Interviewer: The target is a DUF2116 family Zn-ribbon domain-containing protein from Prolixibacteraceae.

Target sequence: MEARKCMECGEPLRGRADQKFCNDLCRNAYNNNKLGKSSNYMRKINRLLKKNHAILRELNPQDKTTAFRSTLEKHGFEFDYHTHLYTTRSGRIYYFVYDQGYSELDNNKFVLVKKEDIL

Starting minibinder: SVDELIEALIIIFRANLSRRDFREGLRELKRAGRDYERLRRVAQKFMPKMSPLARQNVEDALEEIRRALQ

In silico complex, binder last:
């Protein structure tokens, strides 16, 4: 009734009381399933980051430009999805998606920059 | 202000046109002044040389200029 069961396959366990899997194959399958769910979430985030990166690069093909918030919004830019921040000595914050950066200006505009042109 | 929006349009031109086309576009934008219809005609002339997203960015700039001039 209270027989301990393998957490992966469900077969009765015959070993020590702290045993959770009948063998290494079941343990690896169980752990790989958990990693698979985490990997799916990471893939979702990576797709959002790649989309943002492509939008910034198309709007700023050279080194620096201005882009309107409405343009970014119309093309599905996800403002919360970036890889890191850079804060200048004056305190201006640039949000970077890999090598492409954006920072808010007045009038619902953003300055778009590249890593090489500011770092 | 209207001047800030026109400056944004110039910056978009610089970023998205060849040096030769930008020089021509800048001269035409300066000649157009604060006249929305003239600015729109200049932008339409150079937009085919830009990416689809850059063209949308120009259209949004023009709409903001139009509203600011009303």
């Amino acid at each position: 009734m209270e027989a301990r069961k393998c957490m992966e396959c469900g077969e009765p366990l015959r070993g020590r009381a702290d045993q959770k899997f009948c063998n290494d194959l079941c343990r690896n399958a169980y752990n790989n399933n958990k990693l698979g769910k985490s990997s799916n979430y990471m893939r979702k985030i990576n797709r959002l980051l790649k989309k943002n990166h492509a939008i910034l690069r198309e709007l700023n093909p050279q080194d620096k430009t201005t882009a309107f918030r409405s343009t970014l919004e119309k093309h599905g830019f996800e403002f919360d999805y970036h890889t890191h921040l850079y804060t200048t000595r004056s305190g201006r914050i640039y949000y970077f998606v890999y090598d492409q950066g954006y920072s808010e200006l007045d009038n619902n505009k953003f300055v778009l920059v590249k890593k090489e042109d500011i770092l | 202000s209207v001047d800030e929006l026109i400056e944004a349009l110039i910056i978009i031109f610089r970023a998205n046109l060849s040096r030769r086309d930008f020089r021509e576009g800048l001269r035409e934008l300066k000649r157009a002044g604060r006249d929305y219809e003239r600015l729109r005609r200049v932008a339409q002339k150079f937009m085919p040389k830009m990416s689809p997203l850059a063209r949308q960015n120009v259209e949004d700039a023009l709409e903001e200029i139009r509203r600011a001039l009303q």

Designer: Every structure and binding effect here is computed rather than measured.

Interviewer: What does N16D+S51N+N57D do to the binder?

Designer: Binder N16 touches target P61, S51 hydrogen-bonds to target E58, and N57 to target T71 and the backbone of T66 and F68. The predicted effect is negative, with no reliable pose. Aspartate cannot donate hydrogen bonds as N57 can, a plausible cause, though the edits aren't separated.

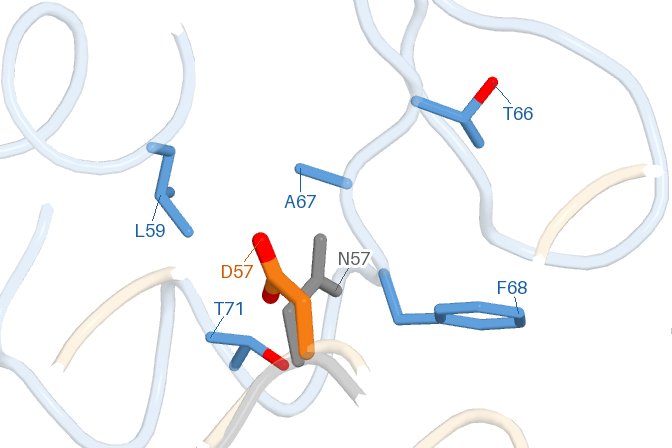
N57D overlaid on the earlier pose, with the old side chain gray, the new one orange, and target L59, T66, F68 and T71 blue. Here and below, any dashes link polar atoms that lie close in one sampled model; a bond that most other predictions lack is treated as absent in the text.

Interviewer: What about L53I on the starting design?

Designer: L53 lies against target I55, E58, L59 and H75. The edit is predicted to be neutral and isn't kept. Isoleucine, similarly hydrophobic, covers the same patch, although position 53's backbone hydrogen bond to target E58 disappears, as do binder S51's contacts there.

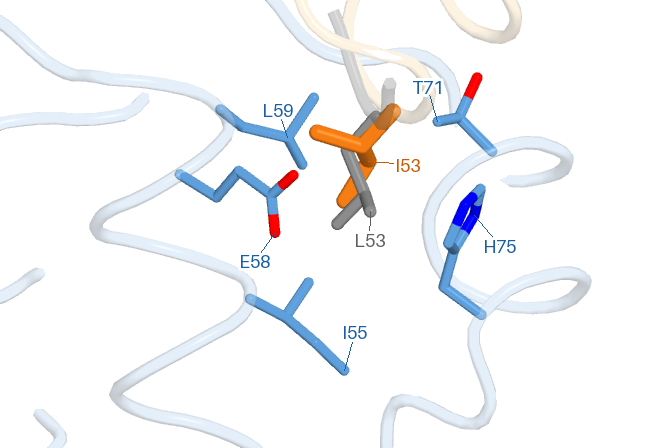
L53I beside target I55, E58, L59 and H75.

Interviewer: And N16H+R34G+L53Y?

Designer: N16 touches target P61, L53 covers that patch, and loop residue R34 has no lasting target contact. This variant is predicted to improve binding and becomes the running best. H16 keeps the P61 contact, reaches target L59 and hydrogen-bonds to its backbone. Y53 keeps leucine's neighbors, while the same E58 interactions vanish as before. Histidine's added contacts may help, but no edit is isolated.

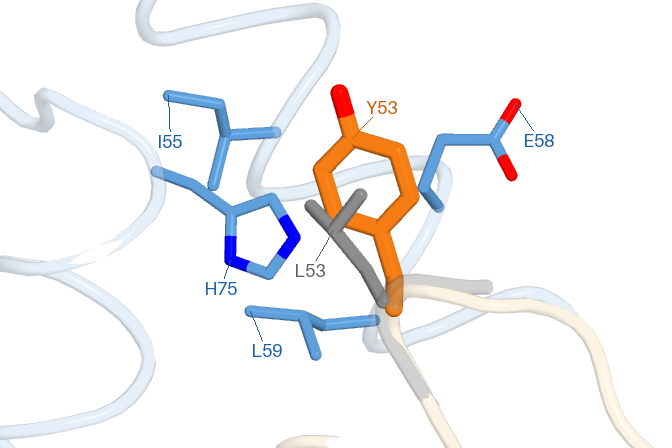
L53Y among target I55, E58, L59 and H75.

Interviewer: How does K45R fare?

Designer: K45, in binder helix 3, makes no persistent target contact. The edit is predicted to be severely damaging, leaving no dependable pose. It preserves the positive charge, and the contacts don't explain the result.

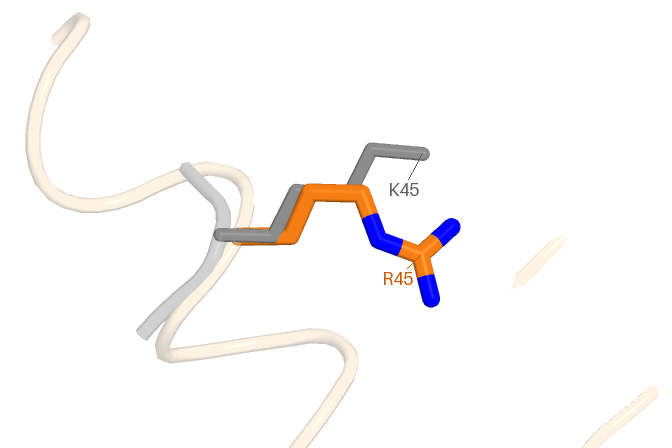
K45R, with no target residue near enough to draw.

Interviewer: What happens with A54K+N57Q?

Designer: A54 grazes target L59, while N57 makes its hydrogen bonds nestled against target L59, A67 and T71. The predicted effect is strongly negative, and the binder's placement becomes uncertain. Both side chains grow, so crowding is possible.

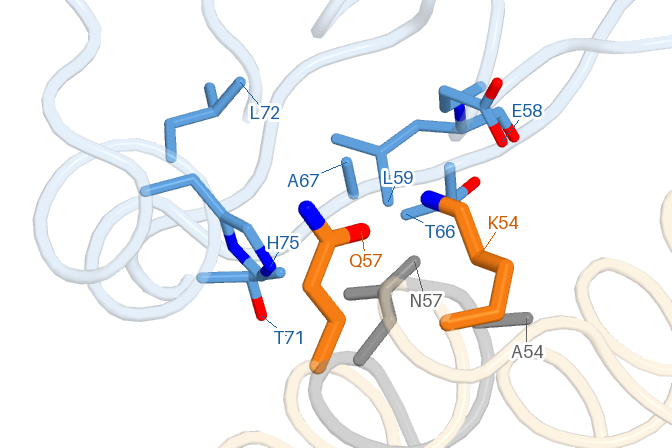
A54K+N57Q overlaid on the earlier pose, near target L59, T66, A67 and T71.

Interviewer: And A15Q+A61E?

Designer: A15 makes a backbone hydrogen bond to target Q62, and A61 rests on target F68. This variant is predicted to impair binding greatly. No convincing complex emerges; larger residues may not fit, and glutamate would put a charge against an aromatic ring.

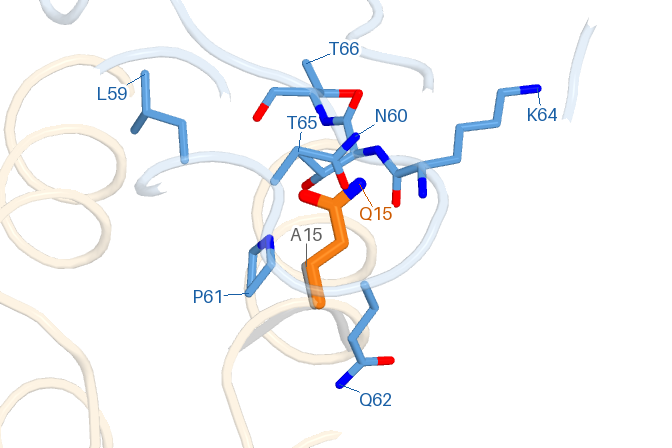
A15Q superimposed on the earlier pose, beside target P61, Q62 and T65.

Interviewer: What does E59R do?

Designer: Binder E59 sits in helix 4 without a stable target contact. Reversing its charge is predicted to be highly deleterious, with no trustworthy pose. The contacts offer no explanation.

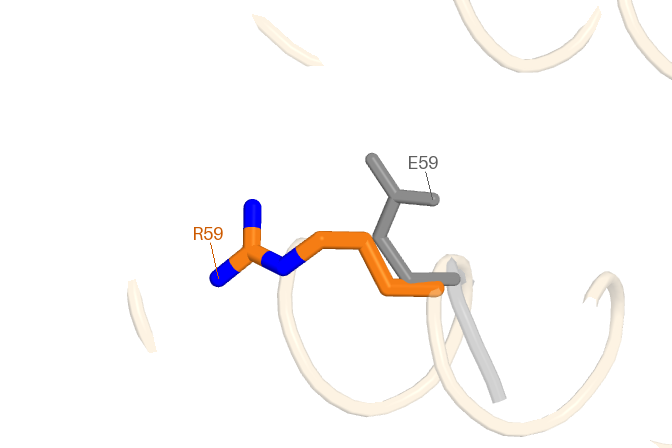
E59R on the earlier pose, with no target residue within drawing range.

Interviewer: How about L5Q?

Designer: In the running best, L5 in helix 1 touches target F68 and N107. The predicted effect is sharply negative. The pose is unresolved, but polar glutamine probably covers the phenylalanine ring less well than leucine.

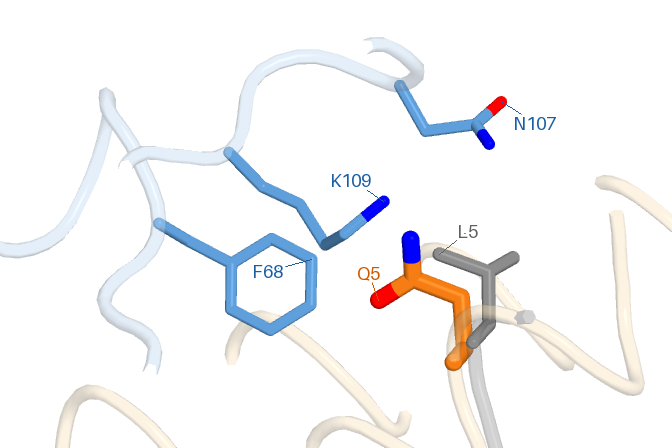
L5Q overlaid on the earlier pose, near target F68, N107 and K109.

Interviewer: And L5A+A54I?

Designer: L5 has those same partners, and A54 just brushes target L59. The pair is predicted to be very damaging, with no settled placement. Alanine may be too short to reach target F68, or branched isoleucine may crowd L59.

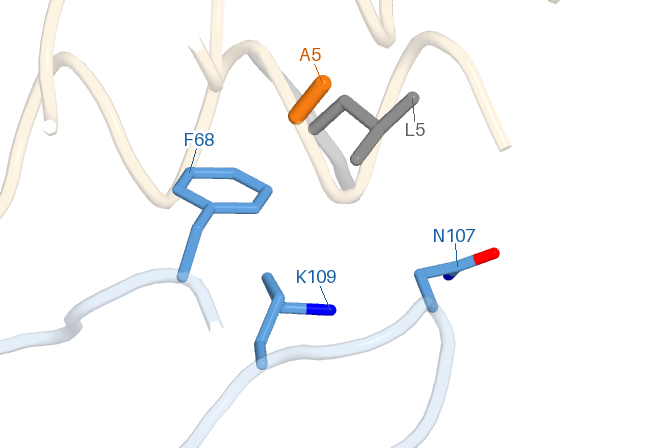
L5A superimposed on the earlier pose, near target F68, N107 and K109.

Interviewer: What comes of I12K+A61M?

Designer: I12 and A61 meet target F68 from helices 1 and 4. The variant is predicted to impair binding severely. Without a reliable pose, I can only infer that charge or extra bulk disrupts the hydrophobic cluster around that ring.

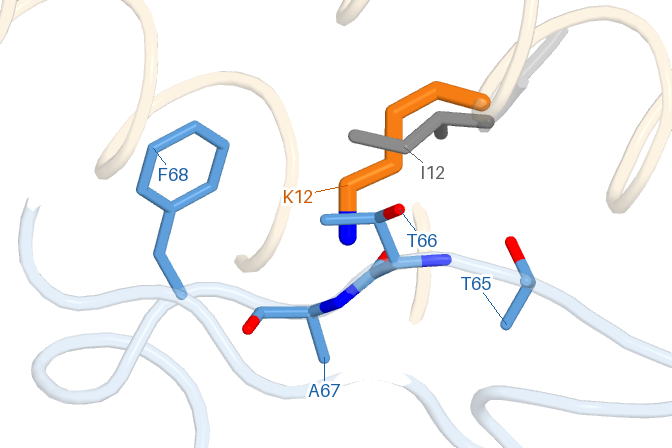
I12K on the earlier pose, beside target T65, T66, A67 and F68.

Interviewer: What about R14K+H16N+Q56L?

Designer: R14 forms a salt bridge with target D63, H16 engages target L59 and P61, and Q56 lies against target T71, K74 and H75. A strongly negative effect is predicted, and the pose is uncertain. Losing histidine's contacts could contribute, but so could either other edit.

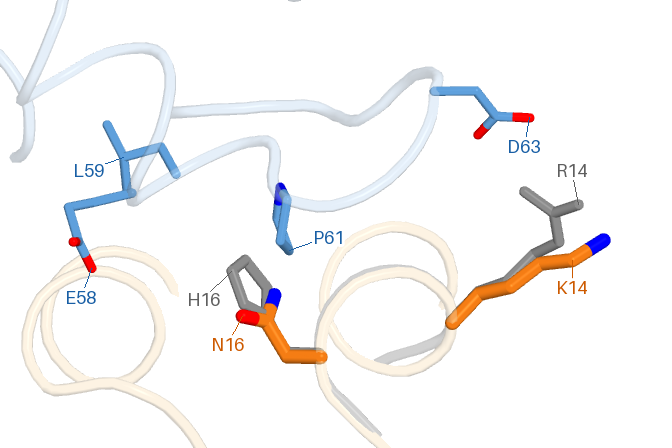
R14K+H16N overlaid on the earlier pose, with target L59, P61 and D63.

Interviewer: And G25A+K30E?

Designer: Both sit in binder helix 2, without sustained target contacts. The pair is predicted to be beneficial and joins the running best. The new residues don't engage the target either, so contacts don't explain the gain. Alanine favors helices more than glycine does and might steady the fold, but its share is unknown.

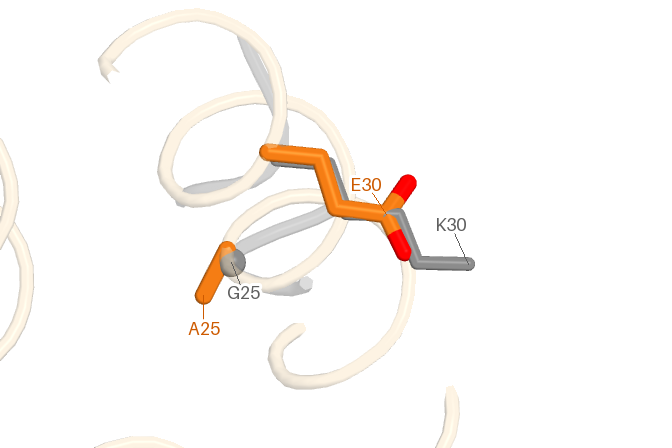
G25A+K30E, with no target residue close enough to show.

Interviewer: How does R14L+Y53Q compare?

Designer: R14 now only skims target Q62, while Y53 covers target I55, E58, L59 and H75. This variant is predicted to be highly deleterious and yields no clear pose. Glutamine may be too polar for that partly hydrophobic patch, though R14L could also matter.

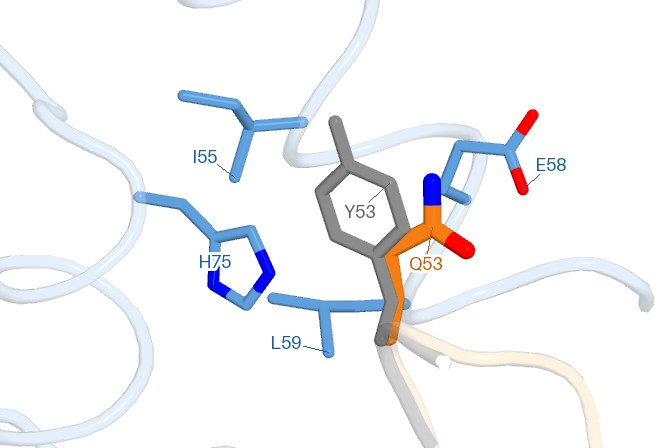
Y53Q on the earlier pose, among target I55, E58, L59 and H75.

Interviewer: What about I11L+A15M+D60R?

Designer: I11 touches target T65, and A15 bonds to target Q62. D60 hydrogen-bonds to target S70 and T71 and forms a salt bridge with K74. The predicted effect is strongly negative, with no credible placement. Arginine could repel that lysine and break the polar network, although the other edits cloud the cause.

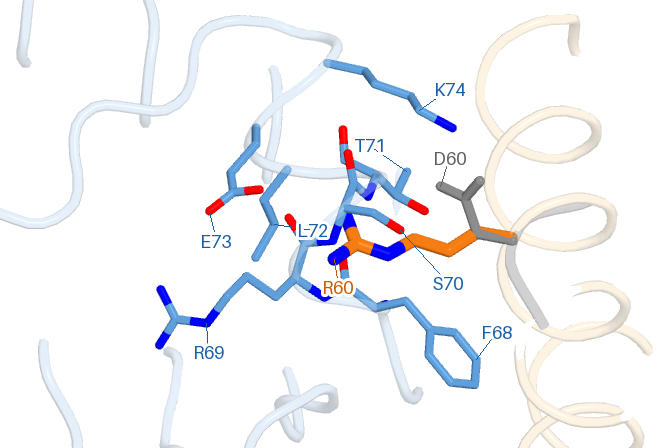
D60R overlaid on the earlier pose, near target F68, S70, T71 and K74.

Interviewer: And R14S+D60S+A61L?

Designer: R14 lightly contacts target Q62, D60 holds that network, and A61 adjoins target F68. Together the edits are predicted to impair binding greatly, leaving the pose in doubt. Serine cannot form the salt bridge, and leucine may crowd the ring; either could contribute.

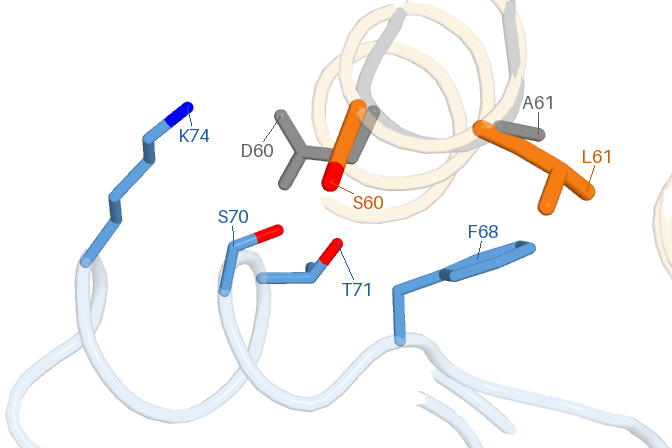
D60S+A61L superimposed on the earlier pose, with target F68, S70, T71 and K74.

Interviewer: What does L5E+N57S do?

Designer: L5 leans on target F68, and N57 bonds to the target backbone and T71. This variant is predicted to be severely damaging. No dependable pose results, but glutamate probably suits the ring poorly, and serine may fall short of asparagine's partners.

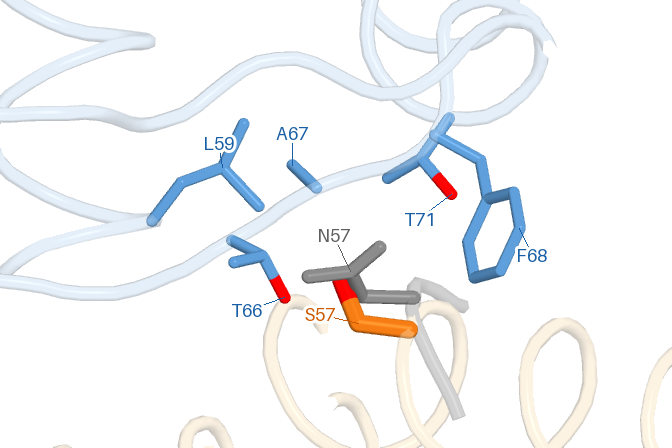
N57S with target L59, T66, A67, F68 and T71.

Interviewer: How about Y53I?

Designer: Y53 rests against target I55, E58, L59 and H75. The edit is predicted to be advantageous and enters the running best. Isoleucine touches the same residues, so the contacts alone don't say why. A compact aliphatic side chain may fit better than tyrosine. That agrees with isoleucine matching leucine earlier, and suggests tyrosine's variant owed its gain to the accompanying edits.

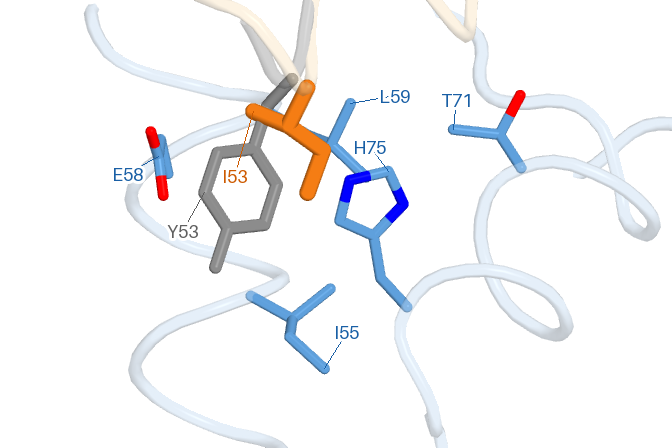
Y53I beside target I55, E58, L59 and H75.

Interviewer: And N57Q alone?

Designer: N57 touches target L59, A67 and T71, bonding to T71 and the backbone of T66 and F68. The predicted effect is negative, so asparagine stays. Glutamine retains those interactions, but binder A15 loses its bond to target Q62, and I53 its contact with target I55. The extra methylene may nudge the binder out of position.

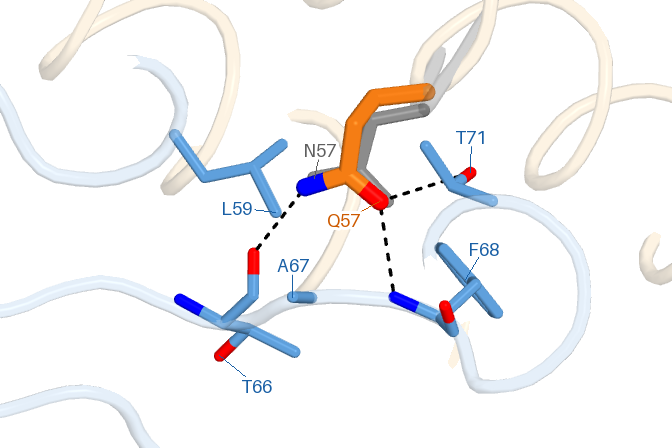
N57Q with target L59, T66, A67, F68 and T71.

Interviewer: Which design is best overall?

Designer: The one carrying N16H+G25A+K30E+R34G+L53I. Relative to the start, the predicted effect is strongly positive, and the interface is modeled with confidence.

Its sequence: SVDELIEALIIIFRAHLSRRDFREALRELERAGGDYERLRRVAQKFMPKMSPIARQNVEDALEEIRRALQ

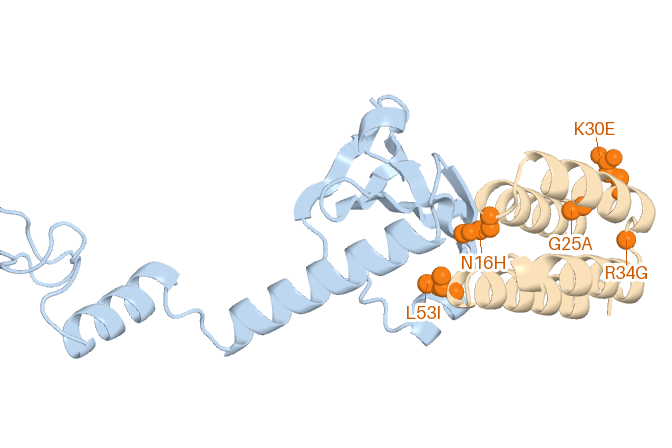
The whole final complex, with the target pale blue, the binder pale orange and side chains that differ from the start as orange spheres.

Interviewer: What does this target want from a binder?

Designer: The predictions favor a mostly hydrophobic surround for target F68, built from binder L5, A8, I12 and A61, with E64 alongside. Position 53 does best with isoleucine, and probably leucine, against target I55, L59 and H75.

They also favor precisely sized polar residues: asparagine at binder 57 for the target backbone and T71, and aspartate at 60 for target S70, T71 and K74. Binder H16 and A15 meet the target stretch from L59 to Q62, I11 meets target T65, and Q56 lies along the target helix. Many of these positions change only in combination, so their individual needs are less certain.

The predictions argue against polar residues at binder 5, a longer side chain at 57 and, more tentatively, bulk at 15, 54 or 61 or loss of the acid at 60. Positions without target contacts also need care, since K45R and E59R are each predicted to be very damaging.